# Shaping a minibinder for L-threonylcarbamoyladenylate synthase

Our target was L-threonylcarbamoyladenylate synthase, an enzyme that makes a precursor for tRNA modification. The site combined a helical surface, several loops and a few strands, with many arginines among its residues.

Target sequence: MSSWALPRRRSEPYTNRSSITLLLPLHGEPLVARPRVIRVDPEQPDPRAIEEAARAVRGGGLVVYPTDTVYGLGADPLSREAVLRVYRAKERPLGRPLPVLVSGSEAAERLARVTPEARRLMDRFWPGALTIVLEARPQLPEELHGGTGKVGVRMPAHPVALELIRASGGALVGTSANLHGRPSPRTAEEALEQLGDRVDIVLDAGPAPGGTPSTVVDLTTRPPRILRRGPITREEVEKVLGVEVEG

We started from this 66-residue minibinder: MTLEEFERRSRALMAYFDEHREELEEQARELGFSSVDEYFYALWKLMRESMGEDPDALLDASFDDI

The predicted pose of the binder on its target:
Amino acid sequence: MSSWALPRRRSEPYTNRSSITLLLPLHGEPLVARPRVIRVDPEQPDPRAIEEAARAVRGGGLVVYPTDTVYGLGADPLSREAVLRVYRAKERPLGRPLPVLVSGSEAAERLARVTPEARRLMDRFWPGALTIVLEARPQLPEELHGGTGKVGVRMPAHPVALELIRASGGALVGTSANLHGRPSPRTAEEALEQLGDRVDIVLDAGPAPGGTPSTVVDLTTRPPRILRRGPITREEVEKVLGVEVEG
Amino acid sequence: MTLEEFERRSRALMAYFDEHREELEEQARELGFSSVDEYFYALWKLMRESMGEDPDALLDASFDDI
């Protein structure tokens, strides 16, 4: 139910109480222009749909998109205003950092300090189910990382996500497209049910694959730490790094 | 304060700024901030600094299913 039917024009009052009395093009039927839901092929998304969504991202908009796990909520990670919109849309507590999905190691280097250890992990596991926590560069708004100075980055293994990330400049906020505390959505419909008109575009590629969320490794500490277990094991990370990893 | 209390207060502060945005834009200007968002963040940062918990605890609590 919308309480937004209030705005009245400065015009003469209508006296007709029949169904015809409020036939204003702007108010006759609420056209929910937001969000736009655009169906795309999950393997070969229409480049025009991708560009429309990327344009929204570049303009500070919020886009729901599929990833190799669940549906994500994307925004320009370099836009303080867009980042704050993500927190508002999800009702997520400010202070909980947002991860960033990237098109590859070059994009990650623009956002974070990519150490030789991080590079080895990227070369071995990206695109894929490894999130790497690194020191954030100053151009990332502090709201994005909650003042921790650390950002988790990942290159997702999903064609729609990668096309959107690339078209958006190589980096995109990548948090699950749910209200805080609610289940992560595996379909565009589930994301719409939770976020509704709080987002600008939904790219619907059918059900996301689901599965185990990415492994999260923190490379900002010595020793490195596993913050979340996932498909890539601590032992596999240790083999690439050549050191013991806690967690 | 605890992480749970900090998060509750963060949500409340954000909601208050959203609800009273026009008034707070004027207040931000009077206080010398360049925007209401800068004003909001300044207050939030003071609250964050008073939390007293390890910053890594915020990071550890933060990861989604993505």

The binder met the site with three helices and an acidic tail. All structures and binding outcomes here were computed, and none was tested by experiment. Each variant was built on the running best and compared with it.

## Isoleucine in place of Met14

The variant with isoleucine in place of Met14 looked, in prediction, like a worse binder than the running best. Met14, in the binder's first helix, had rested against the target's Arg88. The variant could not be placed reliably, so its contacts offered no explanation, though flexible methionine may fit along an arginine better than branched isoleucine does. We kept methionine.

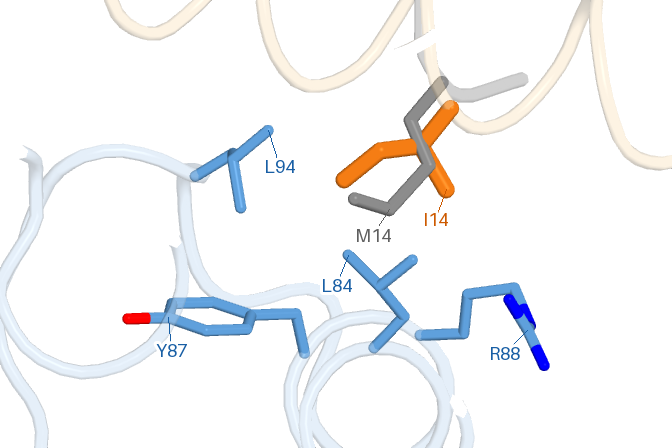
Isoleucine in place of Met14 near the target's Tyr87 and Arg88, with the old side chain gray, the new one orange and target residues blue. The close-ups each come from a single predicted structure, whose polar contacts are dashed; the discussion ignores those that don't recur across predictions.

## Tryptophan in place of Glu7

Next came tryptophan in place of Glu7, which was predicted neither to help nor to hurt binding. This first-helix glutamate had touched the target's Pro93 and formed a salt bridge with its Arg96. Tryptophan lay against both, and against Gly95 between them, while the binder's Met14 and Asp18 lost hold of the target's Arg88. Broader packing may have balanced the lost interactions. Glutamate stayed.

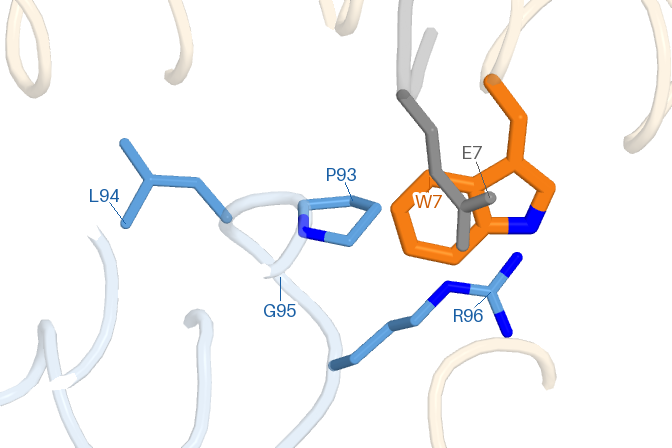
Tryptophan in place of Glu7 beside the target loop from Pro93 to Arg96.

## Glutamine in place of Arg48

With glutamine in place of Arg48, the modeled interaction was essentially unaffected. From the second helix, either side chain made a hydrogen bond to the backbone of the target's Gly146, which suggested that this contact needed no positive charge. We retained arginine.

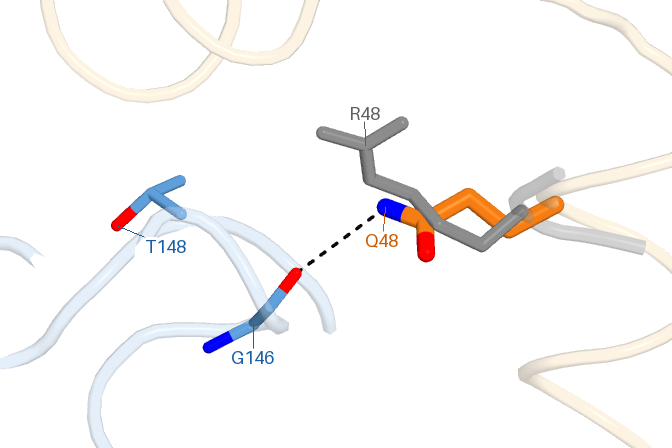
Glutamine in place of Arg48 near the target's Gly146 and Thr148.

## Glutamine in place of Asp56

When we came to glutamine in place of Asp56, predicted binding improved. In the third helix, aspartate had made salt bridges with the target's Lys150 and Arg225. Glutamine only grazed Lys150, although the binder's Phe63 gained contact with the target's Leu227.

Why would giving up two salt bridges help? The target's Asp218 was also nearby, so an acid here may have paid a price in repulsion, as well as in shedding water. This variant became the running best.

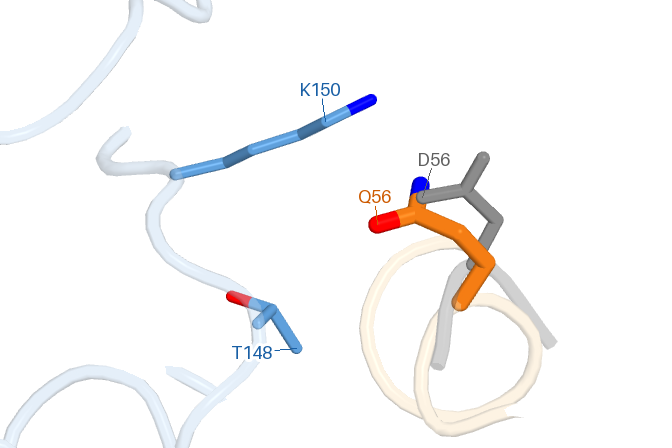
Glutamine in place of Asp56 near the target's Thr148 and Lys150, with the old binder laid onto the new pose.

## Valine in place of Leu59

With valine in place of Leu59, the binder was expected to bind more tightly. Leucine, also in the third helix, had lain against the target's Val133 and Lys150. Valine kept Lys150 and exchanged Val133 for Thr148. The binder's Gln56 gained a hydrogen bond to the target's Asp218, and its Arg11 and Asp18 settled against the target's Pro93 and Arg88, respectively. Perhaps the smaller side chain let the whole binder seat better. We carried valine forward alongside Gln56.

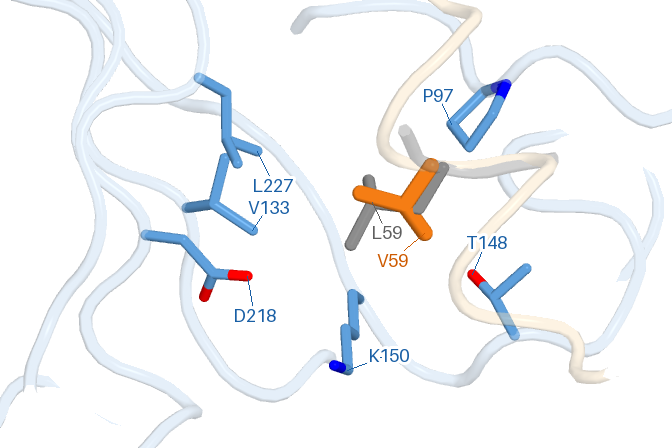
Valine in place of Leu59 among the target's Val133, Thr148 and Lys150.

## Asparagine in place of Gln56 and proline in place of Ser62

The variant with asparagine in place of Gln56 and proline in place of Ser62 looked like a far worse binder in the model. Gln56 had hydrogen-bonded to the target's Lys150 and Asp218, whereas the shorter asparagine merely brushed Thr148. Ser62, at the end of the third helix, had made a backbone hydrogen bond to the target's Arg92 and nestled against Arg96 and Pro97. Proline, which restricts the backbone, only skimmed Arg228. Either mutation could have done the damage, and we kept neither.

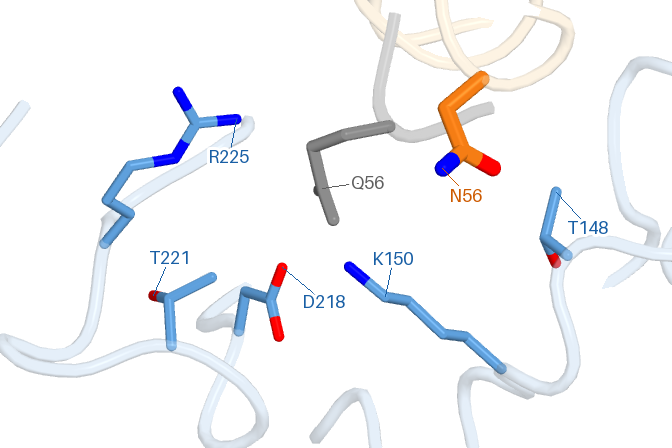
Asparagine in place of Gln56 near the target's Thr148, Lys150 and Asp218.

## Valine in place of Arg48 and phenylalanine in place of Pro55

We then evaluated valine in place of Arg48 with phenylalanine in place of Pro55, which greatly hurt predicted binding. Arg48 had bonded to the target's Gly146 backbone, and Pro55, in the third helix, had sat against its Thr148. No dependable arrangement of the complex emerged. Valine's side chain cannot make hydrogen bonds, and phenylalanine may have been too bulky, but we could not separate their effects. Both were dropped.

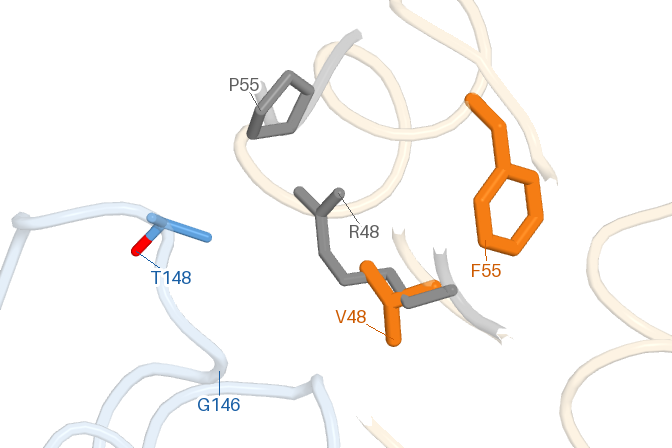
Valine in place of Arg48 and phenylalanine in place of Pro55 near the target's Gly146 and Thr148, with the variant laid onto the earlier design's pose.

## Asparagine in place of Asp18

With asparagine in place of Asp18, the computed interaction suffered. This first-helix aspartate had leaned on the target's Arg88, which asparagine hardly reached. The binder's Met14 also shifted from the target's Tyr87 and Arg88 to Glu91. Negative charge probably helped hold this helix against the arginine, and we kept aspartate.

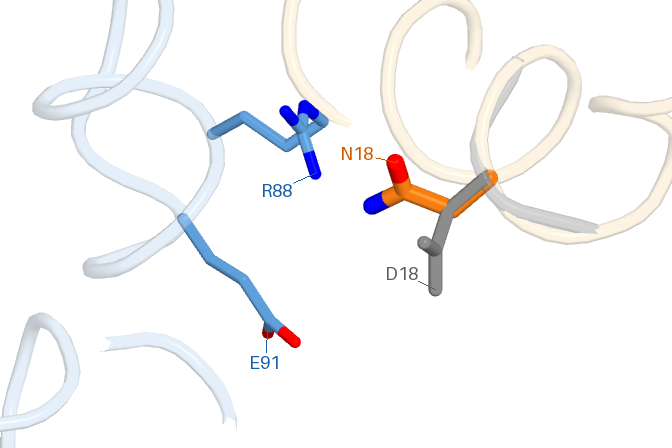
Asparagine in place of Asp18 near the target's Arg88 and Glu91, with the old binder laid onto the new pose.

## Glutamate in place of Gln56

For glutamate in place of Gln56, predicted binding worsened sharply. Glutamine had bonded to both Lys150 and Asp218 on the target. Glutamate formed a salt bridge with the lysine but brought its charge close to the aspartate. Since the two side chains are nearly the same shape, repulsion was the likely cause, consistent with the earlier gain on removing Asp56. Glutamine remained.

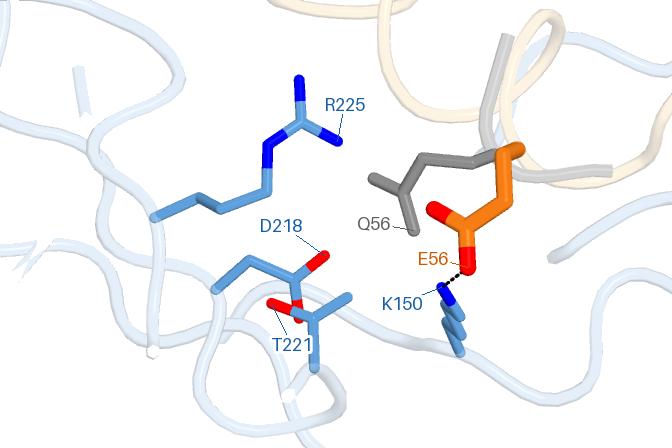
Glutamate in place of Gln56 near the target's Lys150, Asp218 and Arg225.

## Histidine in place of Asp60

With histidine in place of Asp60, the binder was expected to bind less tightly. This third-helix aspartate had formed a salt bridge with the target's Arg225. Histidine simply lay against Arg225 and Leu227, and the binder's Ile66 lost a backbone hydrogen bond to the target's Ser214. Packing apparently did not replace the charge pair, so aspartate stayed.

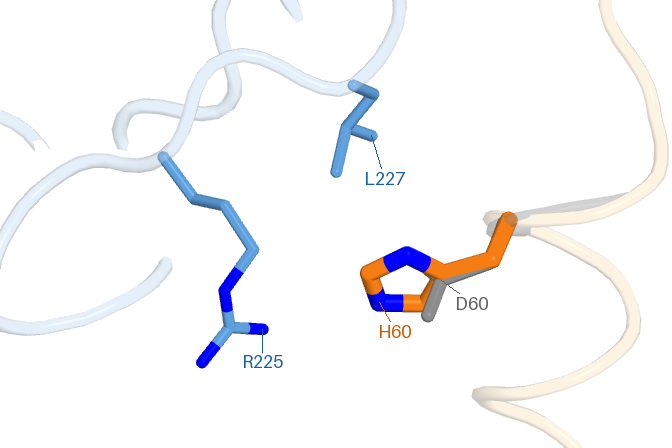
Histidine in place of Asp60 beside the target's Arg225 and Leu227.

## Valine in place of Glu38

The variant with valine in place of Glu38 looked like a poorer binder in prediction. Glu38, in the second helix, had no lasting target contact. Valine touched the target's Arg80, and the binder's Ser34 and Ser35 gained hydrogen bonds to its Glu81. However, the binder's Arg11, Asp18 and Phe40 each lost a packing contact. This mixed picture did not settle the cause, though losing an acid near Arg80 may have mattered. We left the mutation behind.

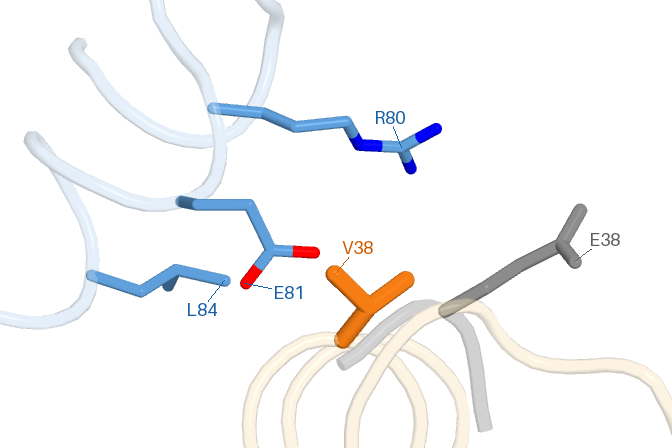
Valine in place of Glu38 near the target's Arg80, Glu81 and Leu84.

## Lysine in place of Glu7 and alanine in place of Leu58

We tried lysine in place of Glu7 with alanine in place of Leu58, which badly hurt predicted binding. Glu7 had paired with the target's Arg96, and Leu58, in the third helix, had covered its Gly95. The model gave no trustworthy placement for this variant. Lysine might have repelled the arginine, and alanine might have left a gap, but neither was tried alone. Neither was kept.

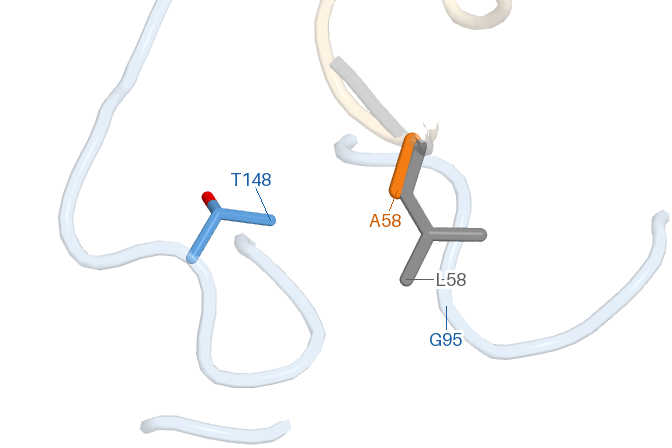
Alanine in place of Leu58 near the target's Gly95 and Thr148.

## Tryptophan in place of Asp60

With tryptophan in place of Asp60, the modeled interaction suffered greatly. The salt bridge to the target's Arg225 gave way to packing against Val133 and Leu227, while the binder's Arg11, Trp44 and Pro55 each lost a contact. As with histidine, a ring seemed a poor substitute for the acid, and this larger one may have displaced the binder. We retained aspartate.

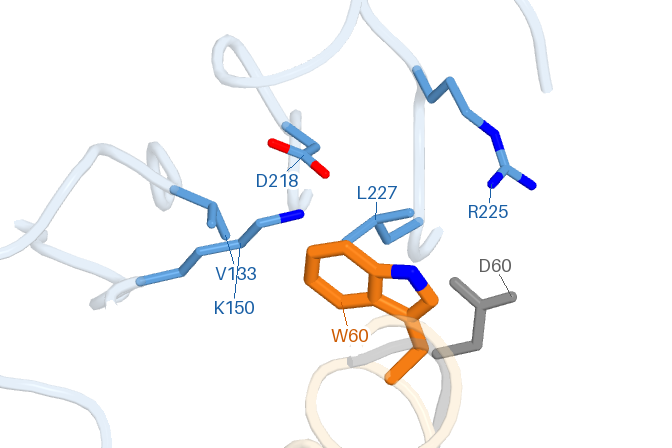
Tryptophan in place of Asp60 near the target's Val133, Arg225 and Leu227.

## Isoleucine in place of Glu7

Turning to isoleucine in place of Glu7, we saw predicted binding worsen. Isoleucine preserved the contact with the target's Pro93 but not the salt bridge with Arg96, and the binder's Ala61 lost its backbone hydrogen bond to that arginine too. Tryptophan had still reached Arg96, so engaging it by either charge or packing seemed to matter. Glutamate stayed.

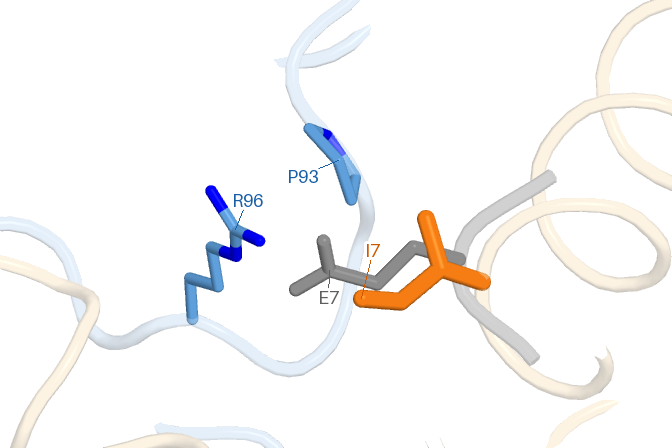
Isoleucine in place of Glu7 beside the target's Pro93 and Arg96.

## Glutamate in place of Asp18 and aspartate in place of Glu38

With glutamate in place of Asp18 and aspartate in place of Glu38, the binder was expected to bind more tightly. The longer acid at position 18 kept its packing against the target's Arg88 and added a salt bridge. The shorter acid at position 38 paired with the target's Arg80, where glutamate had made no consistent contact. Both charges may have been better positioned, but we could not apportion the credit. We kept both.

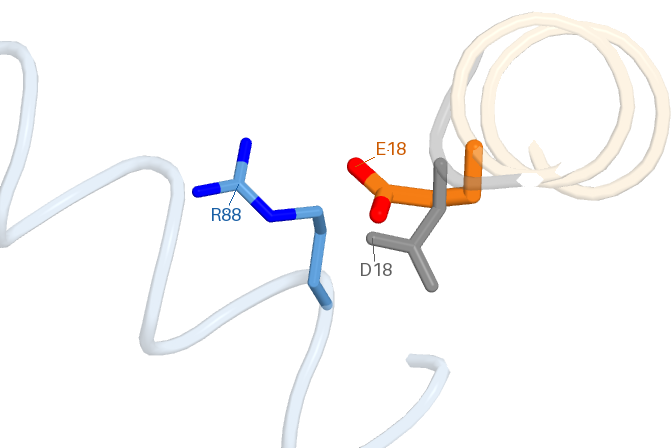
Glutamate in place of Asp18 beside the target's Arg88.

## What this target wants from a binder

The best design overall carried Glu18, Asp38, Gln56 and Val59. It was predicted to bind far better than the starting design, with a confidently modeled interface.

Final sequence: MTLEEFERRSRALMAYFEEHREELEEQARELGFSSVDDYFYALWKLMRESMGEDPQALVDASFDDI

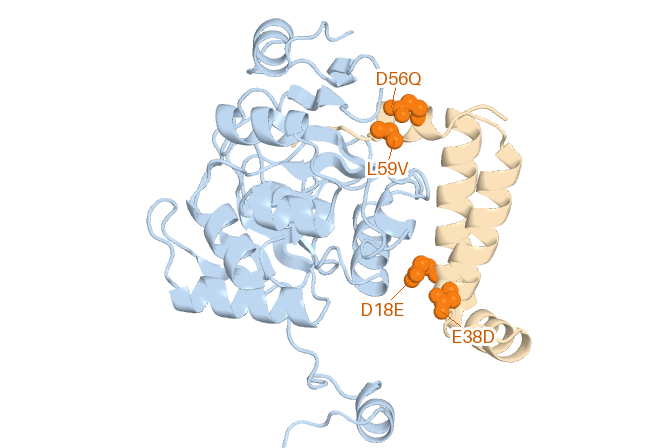
The final complex, with the target pale blue, the binder pale orange and the side chains that differ from the start as orange spheres.

The predictions favored acids that reached the target's arginines: the binder's Glu7 to Arg96, Glu18 to Arg88, Asp38 to Arg80 and Asp60 to Arg225. At binder position 56, facing both Lys150 and Asp218, they favored neutral glutamine. For packing, they preferred compact valine at 59 and methionine at 14, while position 48 accepted either hydrogen-bond donor tried.

Other binder residues carried much of the modeled interface without being varied. Phe40, Tyr41 and Trp44 gathered around the target's Leu94, and Lys45 paired with its Glu142. In the tail, Phe63 covered the target's Val133, Val216 and Leu227, Asp64 paired with its Arg92, and Ile66 made backbone hydrogen bonds to its Ser214 and Arg228.

The predictions argued against an acid at binder position 56, rings at 60, asparagine at 18, and branched hydrophobic residues at 7, 14 and 38. They also disfavored three pairs, without singling out either member: Asn56 with Pro62, Val48 with Phe55, and Lys7 with Ala58. Above all, they favored matching each charge to its whole neighborhood on the target.